# Editing a minibinder against a Pseudoalteromonas phosphoribosyltransferase domain-containing protein

Target sequence: MSLARALTHTLFPCYCPCCHSPVDVQGICAPCLSALPLFAPGQGNLLLRADIQAQFNLPCCDGLIACGWYRGMLKRWLCELKLRQRSHAACLLRQVIAHQWQCYCAEQIIDVDAAILIPLPRHRLITRGFNQVMQTWGRVIETQLTILPVLSKHMTPAQQSLNRRARLKNQAQAFRLEGDLTGRQILLVDDVITTGATINAAAQLCRRAGAAQIWACATCLTPY

Starting binder sequence: MKYKLDLEIMKEILELDDDELEILFEGVGDYVKENPEKLPDAPGVSIKNYDENDPEINEKYAEAFIGFLKEEHGWDEEEIDELFKN

Backbone model:
Amino acid sequence: MSLARALTHTLFPCYCPCCHSPVDVQGICAPCLSALPLFAPGQGNLLLRADIQAQFNLPCCDGLIACGWYRGMLKRWLCELKLRQRSHAACLLRQVIAHQWQCYCAEQIIDVDAAILIPLPRHRLITRGFNQVMQTWGRVIETQLTILPVLSKHMTPAQQSLNRRARLKNQAQAFRLEGDLTGRQILLVDDVITTGATINAAAQLCRRAGAAQIWACATCLTPY
Amino acid sequence: MKYKLDLEIMKEILELDDDELEILFEGVGDYVKENPEKLPDAPGVSIKNYDENDPEINEKYAEAFIGFLKEEHGWDEEEIDELFKN
């Protein structure tokens, strides 16, 4: 640390937003990051792991990356953002995502040219017009990737025949994709992948629209 | 009673586990604290204080949840009815 930087840090100190320990650069400190249930970026495509293949079904995807497991502080921050709209949680999640994303890009594991964000279902506690994925992944990647507004939700005729309670539960299952993705290498982004069913349904539409590669991407995978 | 809070229905429809439900209760508790003139009889909203077998507590908690969902999450009457109506 240079003398000029040391003087600036003394006059304008930075603190870890998790533990409040002093840090040289604004952001989550290394001890707090190491306490998160993160995947090591050097593992590359998570779909190549046997334990991931056994738990998640992503046949329309060529690869999978994620920040970590859906537990502990990652789970807490995702829930606080989704259920309580806490902007501080979004800020913390973006820092973790930026760190993991930078590592994946530096290792050249992923070669994508555009992103598509999964629209969140209304039957979950989501404020109208609020997209948790946009507030996290979108804010991190928008300087590097074009985010394509081609994927939306709609109610199918079969879903329209359901009673009120079943429709409320089922809204997240029907996607429509409008656009041509011929030759595109797509990053398909969600907040949490539980089984892969939702993100794979979107991936199937991307493939039908001509996508050459589809990488599933999430903040968290649900542990078994 | 027109509306009731049913935790199992909420967990099923909102796809919540116990940890997520606790965080939702924290959000409703904060909403109640910030709106005492609207919800004067619902202090101390938390999963620990909830007694589903007490009809007065259930009614107060249902009112608090409904207020929270309408005001903080923009839910309409149809959505409220689907989650809370008997």
């Amino acid at each position: 640390m240079s003398l000029a930087r040391a003087l600036t840090h003394t006059l304008f100190p930075c603190y870890c937003p998790c533990c409040h320990s002093p840090v040289d650069v604004q952001g989550i400190c290394a001890p707090c990051l190491s306490a998160l249930p993160l995947f090591a970026p050097g593992q590359g495509n998570l779909l190549l792991r046997a334990d991931i293949q056994a738990q998640f079904n992503l046949p329309c995807c060529d690869g999978l990356i994620a920040c970590g497991w859906y537990r502990g502080m990652l789970k807490r921050w995702l829930c606080e953002l989704k259920l309580r709209q806490r902007s501080h949680a979004a800020c913390l999640l973006r820092q973790v995502i930026a760190h993991q994303w930078q590592c994946y890009c530096a290792e050249q594991i992923i070669d994508v040219d555009a992103a598509i964000l999964i629209p969140l279902p209304r039957h979950r506690l989501i404020t109208r017009g609020f997209n948790q994925v946009m507030q996290t992944w979108g804010r991190v990647i928008e300087t590097q990737l074009t985010i394509l507004p081609v994927l939306s939700k709609h109610m199918t005729p079969a879903q329209q025949s359901l009673n009120r309670r079943a429709r409320l539960k089922n809204q997240a299952q029907a996607f429509r994709l409008e656009g041509d993705l011929t030759g595109r290498q797509i990053l398909l982004v969600d907040d949490v992948i539980t089984t892969g069913a939702t993100i794979n349904a979107a991936a199937q539409l991307c493939r039908r629209a001509g996508a050459a590669q589809i990488w599933a991407c999430a903040t968290c995978l649900t542990p078994y | 009673m027109k509306y009731k809070l049913d935790l199992e229905i909420m967990k099923e429809i909102l796809e919540l586990d116990d940890d997520e439900l606790e965080i939702l209760f924290e959000g409703v508790g904060d909403y109640v604290k910030e709106n005492p003139e609207k919800l004067p009889d619902a202090p101390g909203v938390s999963i620990k204080n909830y007694d589903e077998n007490d009809p007065e507590i259930n009614e107060k908690y249902a009112e608090a949840f409904i207020g929270f969902l309408k005001e903080e999450h923009g839910w309409d009457e149809e959505e409220i009815d689907e989650l809370f109506k008997n």

All structures and outcomes here come from computational predictions of the interface, not from measurements.

## 1. D19Q/E20V

In the starting binder, the first parent, D19 forms a salt bridge with target K75. Beside it in helix 2, E20 hydrogen-bonds to target Y70 and lies against Y70, K75 and C79. What does D19Q/E20V do to the interaction?

It is predicted to loosen it greatly, so the parent stays. The mutant cannot be placed reliably on the target. Removing two negative charges beside target K75 is a plausible cause.

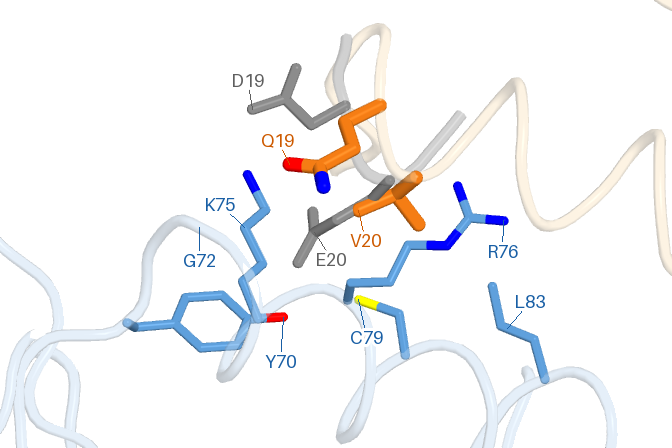
Binder edits D19Q/E20V near target Y70, K75 and C79, with old side chains gray, new ones orange and target residues blue. Each close-up shows one of several predicted models, with close polar atoms joined by dashes; only those that persist from model to model count as bonds in the text.

## 2. E26M/D81E

Binder E26, in helix 2, pairs with target R76 and R84, while D81, in helix 4, grazes target R164. Can you tell whether E26M/D81E helps or harms the interface?

Predicted binding suffers, and the parent stays. M26 reaches both arginines but, being uncharged, forms no salt bridge, which probably costs more than E81's lack of steady contact. Binder H73 also loses its hold on target L83.

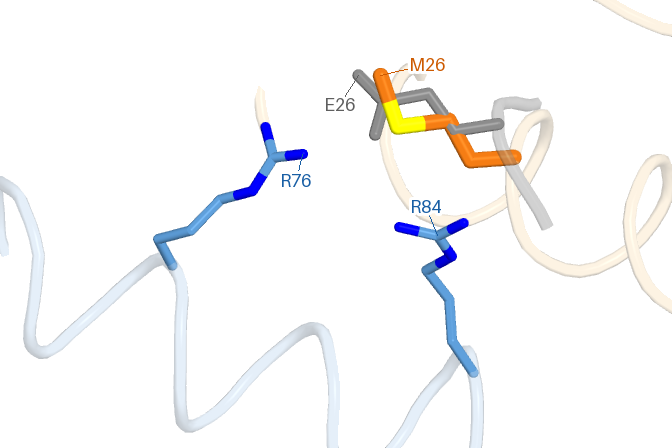
Binder edit E26M with target R76 and R84.

## 3. L24E/G27W

In binder helix 2, L24 rests on target L125 and G27 lies just within reach of target R84. Would L24E/G27W count as affinity maturation?

No, predicted affinity erodes sharply, and the edits are dropped. No dependable bound arrangement emerges to explain this. A charge beside a hydrophobic residue, a bulky ring in glycine's place, or both could be responsible.

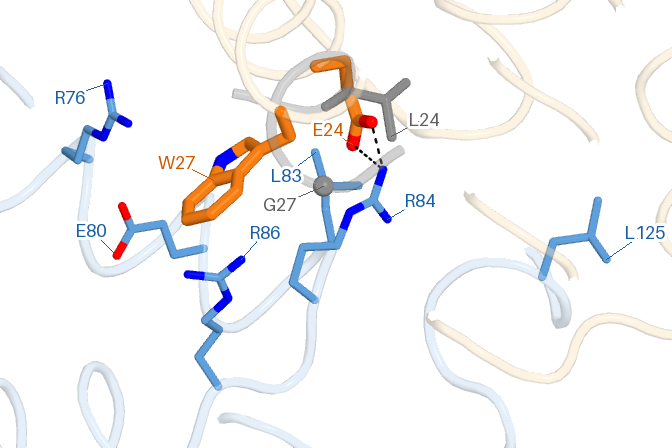
Binder edits L24E/G27W near target L83, R84 and L125.

## 4. E72K/E82A

Binder E72, in helix 3, makes backbone hydrogen bonds with target Q85 and T127. E82, in helix 4, makes one with target R165 and touches R164. How would you characterise the effect of E72K/E82A?

It is favourable: predicted binding improves, and this mutant becomes the parent. K72 keeps the Q85 bond. A82 retains the old contacts and, like binder W75, now meets target L168. A small side chain may let helix 4 settle against that leucine, though neither edit is tested alone.

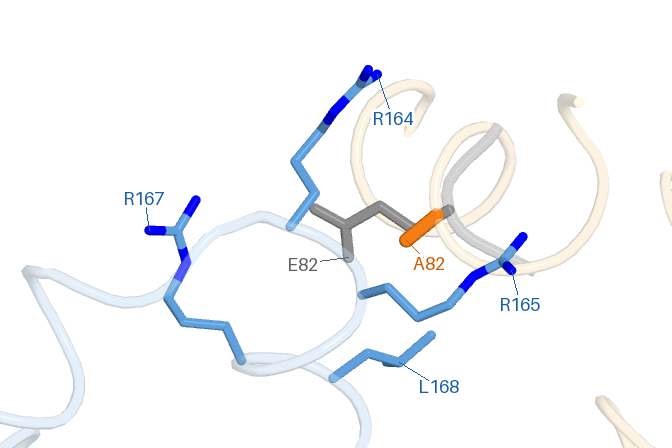
Binder edit E82A with target R164, R165 and L168.

## 5. E15D/L16D

In the loop after binder helix 1, E15 now only brushes target H123 and K169, and L16 brushes target L125. What happens to the interaction with E15D/L16D?

The modelled interaction loosens greatly, so the parent stays. D15 gains a salt bridge with target K169, but D16 finds no steady partner and binder I13 loses target R165 and K169. Two short acidic side chains may reshape the loop and displace its neighbours.

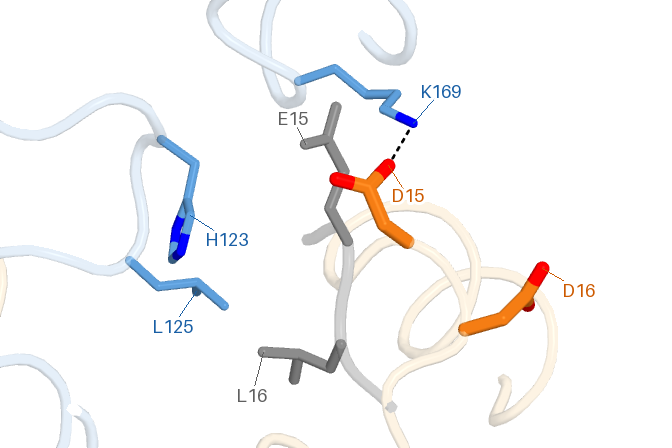
Binder edits E15D/L16D near target H123, L125 and K169.

## 6. D17E/D81F

Binder D17, in the same loop, pairs with target K75, and D81 now forms a salt bridge with target R164. Can you tell whether D17E/D81F damages the interface?

No damage is predicted: binding holds, and the parent stays. E17 keeps the K75 bridge, suggesting either acid serves. F81 hardly reaches R164, so that salt bridge appears dispensable.

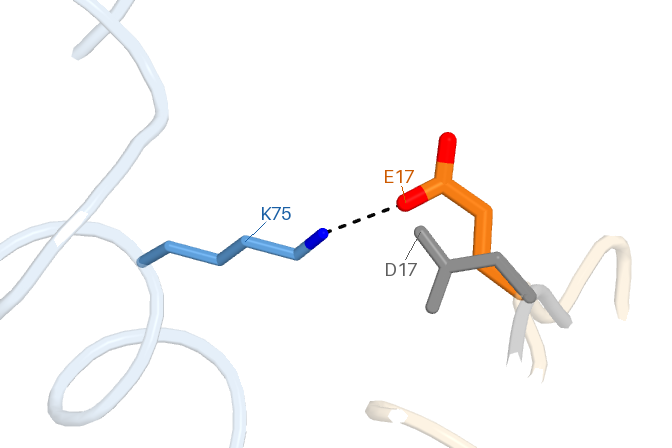
Binder edit D17E with target K75.

## 7. L16W/E26D

Binder L16 grazes target L125, while E26 bridges target R76 and R84, close to the like charge of target E80. Would L16W/E26D be considered affinity-maturing?

No, computed affinity falls, and the edits are dropped. W16 meets target L83. D26 still touches R84 but loses both salt bridges, so aspartate may be too short despite its matching charge. The tryptophan could also contribute.

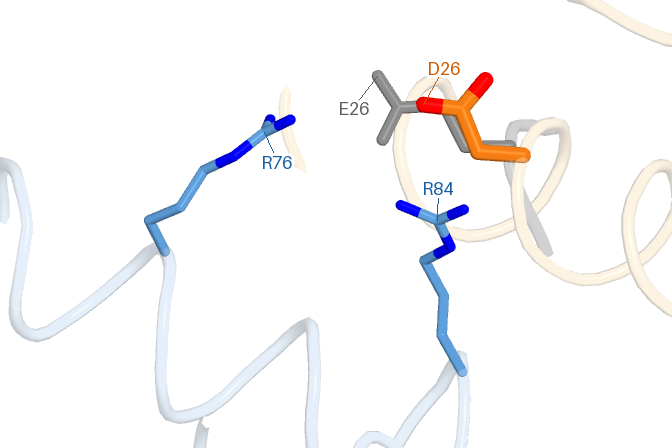
Binder edit E26D with target R76 and R84.

## 8. F68Y/H73F

In binder helix 3, F68 skims target L83. H73 lies against target Q85 and L125 and hydrogen-bonds to the L125 backbone. How would you characterise F68Y/H73F?

It is favourable: modelled binding improves, making this mutant the parent. Y68's added hydroxyl hydrogen-bonds to the backbone of target L83. F73 gives up histidine's bond but nestles among target L83, Q85, L125 and I126. A nonpolar ring plausibly suits this largely hydrophobic patch, although the gain belongs to the pair.

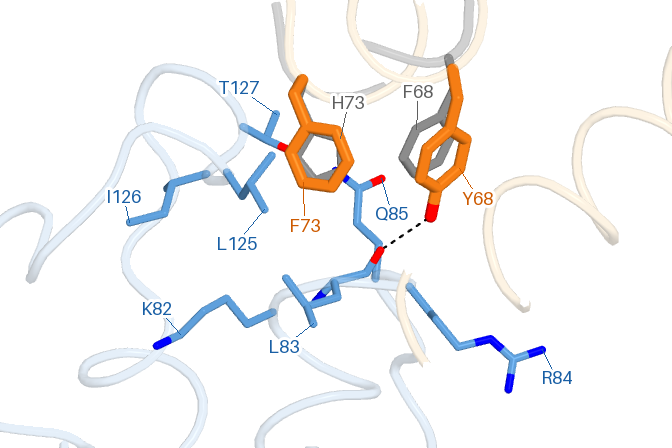
Binder edits F68Y/H73F with target L83, Q85, L125 and I126.

## 9. V45A/E79Q

Binder V45, in a loop, has no lasting target contact, and E79, in helix 4, leans on target L168. What does V45A/E79Q do to the interaction?

Nothing notable is predicted, and the parent stays. A45 remains out of contact, while Q79 hydrogen-bonds to the backbone of target H123, perhaps an even trade.

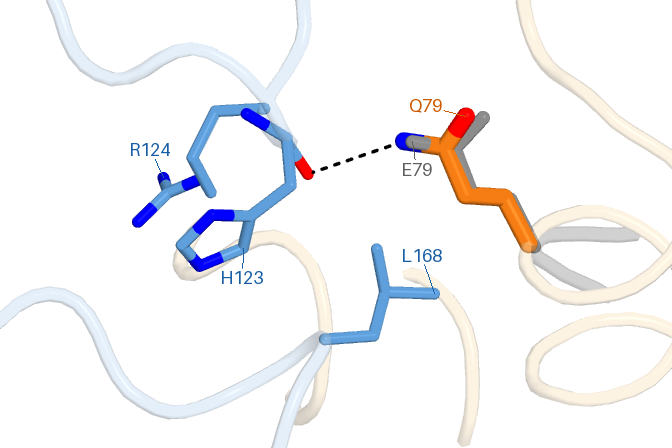
Binder edit E79Q near target H123, R124 and L168.

## 10. I9E/E79Q

Binder I9, in helix 1, sits against target R165, and E79 against target L168. Can you tell whether I9E/E79Q helps or harms the interface?

Binding is expected to hold, and the parent stays. Both contacts become marginal, and binder I13 loses target R165. Those contacts apparently contribute little.

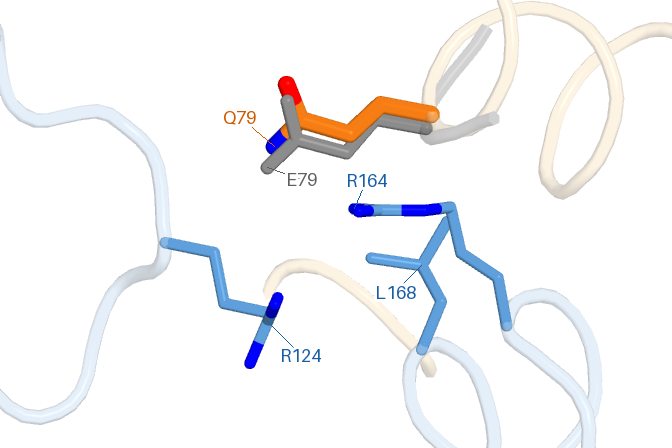
Binder edit E79Q near target R124, R164 and L168.

## 11. E12N/K72R

Binder E12, in helix 1, pairs with target K169. In this parent, K72 makes backbone hydrogen bonds with target Q85 and T127. Does E12N/K72R mature affinity?

No, predicted affinity stays flat, and the edits are dropped. N12 trades the salt bridge for a backbone hydrogen bond with K169, and R72 keeps the Q85 bond. Backbone bonding probably depends little on the side chain.

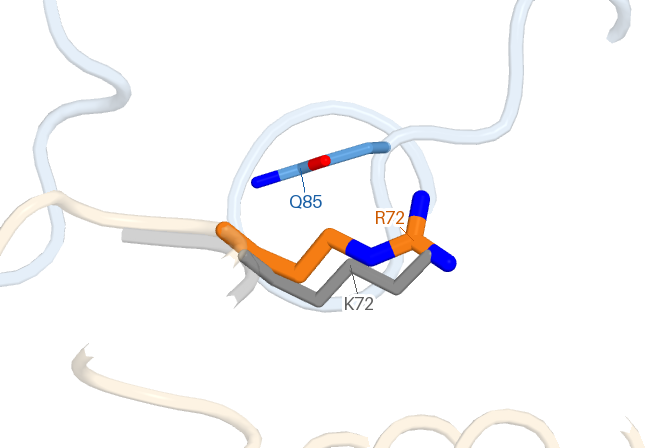
Binder edit K72R with target Q85.

## 12. I9E/E78D

Binder I9 touches target R165, while E78, in helix 4, touches target R164 and pairs with R167. How would you characterise I9E/E78D?

It is neutral: computed binding is essentially unaltered, and the parent stays. E9 gains salt bridges with target R165 and K169, but binder E12 loses its own with K169, and D78 retains only R164. Gains and losses may cancel.

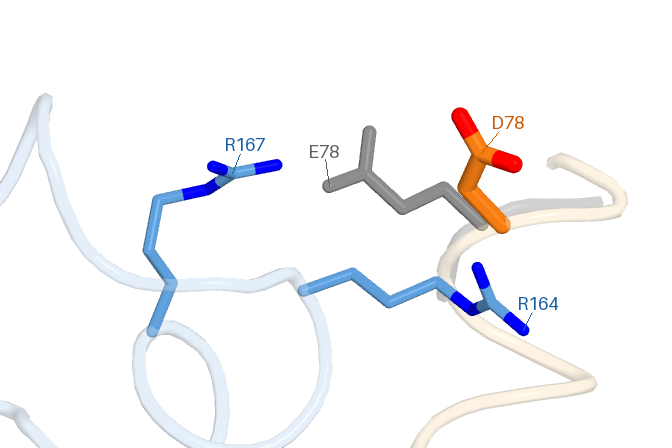
Binder edit E78D with target R164 and R167.

## 13. E20T/D30F

Binder E20 hydrogen-bonds to target Y70 and lies along K75 and C79. Further along helix 2, D30 bridges target R84 and R86. What does E20T/D30F do to the interaction?

The predicted interaction loosens greatly, so the parent stays. T20 reaches only C79, and F30 makes no steady contact. Both mutants replacing E20 fare very poorly, suggesting its length and charge matter, though losing D30's salt bridges could matter as much.

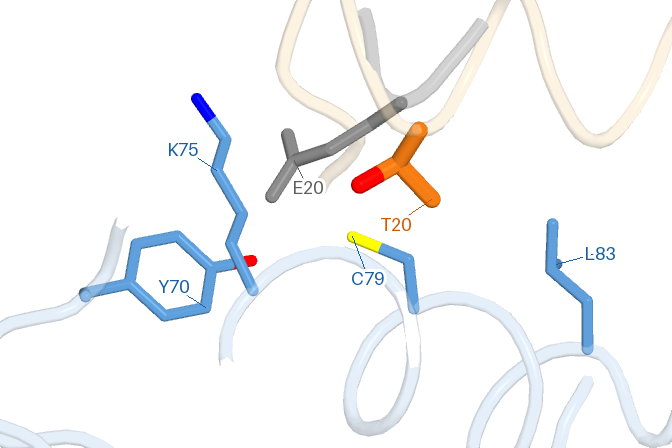
Binder edit E20T near target Y70, K75 and C79.

## 14. K72I/E78D

Binder K72 has backbone bonds with target Q85 and T127, and E78 engages target R164 and R167. Can you tell whether K72I/E78D damages the interface?

No, modelled binding holds, and the parent stays. I72 rests on Q85 and shares a backbone-to-backbone hydrogen bond with target R128, while D78 scarcely reaches R164 or R167. Position 72 seems not to need a charge.

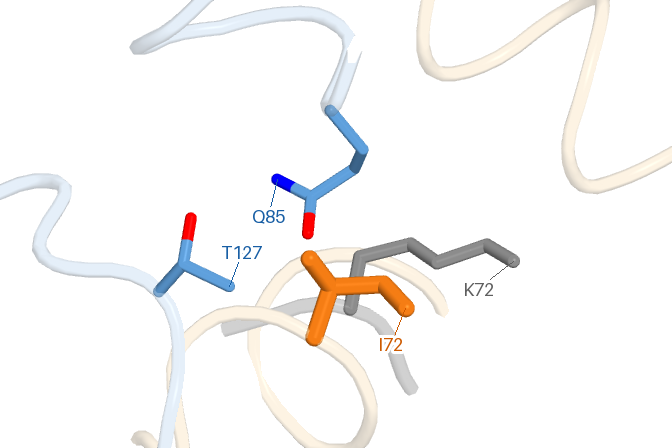
Binder edit K72I near target Q85 and T127.

## 15. D19E/E78D

Binder D19 pairs with target K75, and E78 pairs with target R167 while touching R164. Would D19E/E78D count as affinity maturation?

No, predicted affinity stays level, and the edits are dropped. E19 keeps the salt bridge and lies along K75, so either acid seems to fit. D78 touches only R164, again suggesting the R167 bridge is optional.

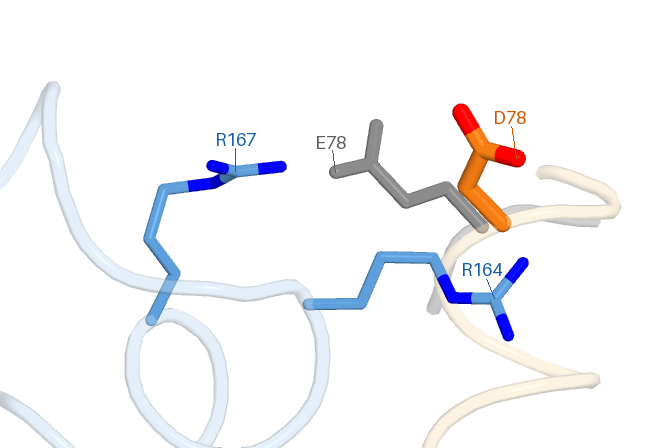
Binder edit E78D with target R164 and R167.

## 16. E26S/E79V

Binder E26 bridges target R76 and R84, and E79 rests on target L168. How would you characterise E26S/E79V?

It is unfavourable: predicted binding suffers, and the parent stays. V79 keeps the L168 contact, while S26 touches R84 without either salt bridge. Methionine, aspartate and serine all forfeit these bridges in mutants that fare worse, which implicates position 26, though each comes with a second edit.

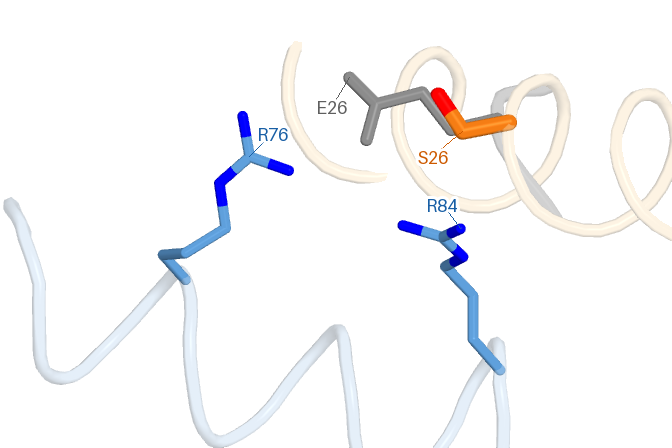
Binder edit E26S with target R76 and R84.

## What this target wants from a binder

The best design carries F68Y/K72/F73/A82 in place of the starting residues, from the edits E72K/E82A and F68Y/H73F. It is predicted to bind far better than the start, with a confidently modelled interface.

Final binder sequence: MKYKLDLEIMKEILELDDDELEILFEGVGDYVKENPEKLPDAPGVSIKNYDENDPEINEKYAEAFIGYLKEKFGWDEEEIDALFKN

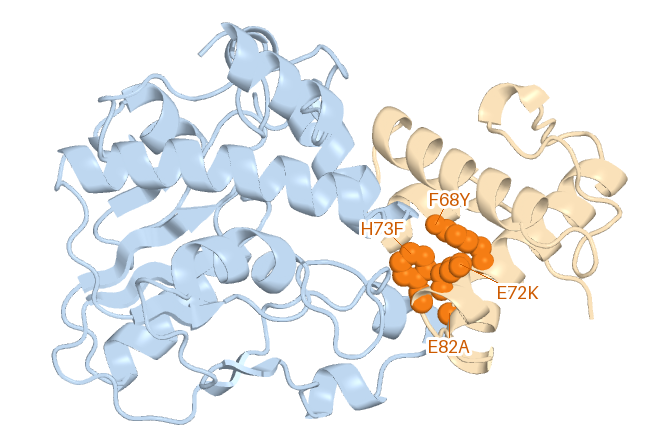
The whole final complex, with the target pale blue, the binder pale orange and side chains that differ from the start as orange spheres.

The predictions favor a hydrophobic centre edged with acids. Binder L14, L16, I23, L24, F73 and W75 cover target L83 and L125, while Y68 bonds to the L83 backbone. Binder I13, W75 and the small A82 meet target L168.

Around that centre, they favor glutamate at binder position 20, reaching target Y70, and at 26, spanning target R76 and R84. Binder D30 pairs with target R84 and R86, and either acid serves at binder 17 and 19 opposite target K75. Binder positions 9, 12, 45, 72 and 78 tolerate the replacements tried.

With the caution that every edit comes in a pair, the predictions argue against shortening or neutralising binder E20 and E26, removing the charge at 19 or 30, putting acids in place of L16 or L24, and adding bulk at G27.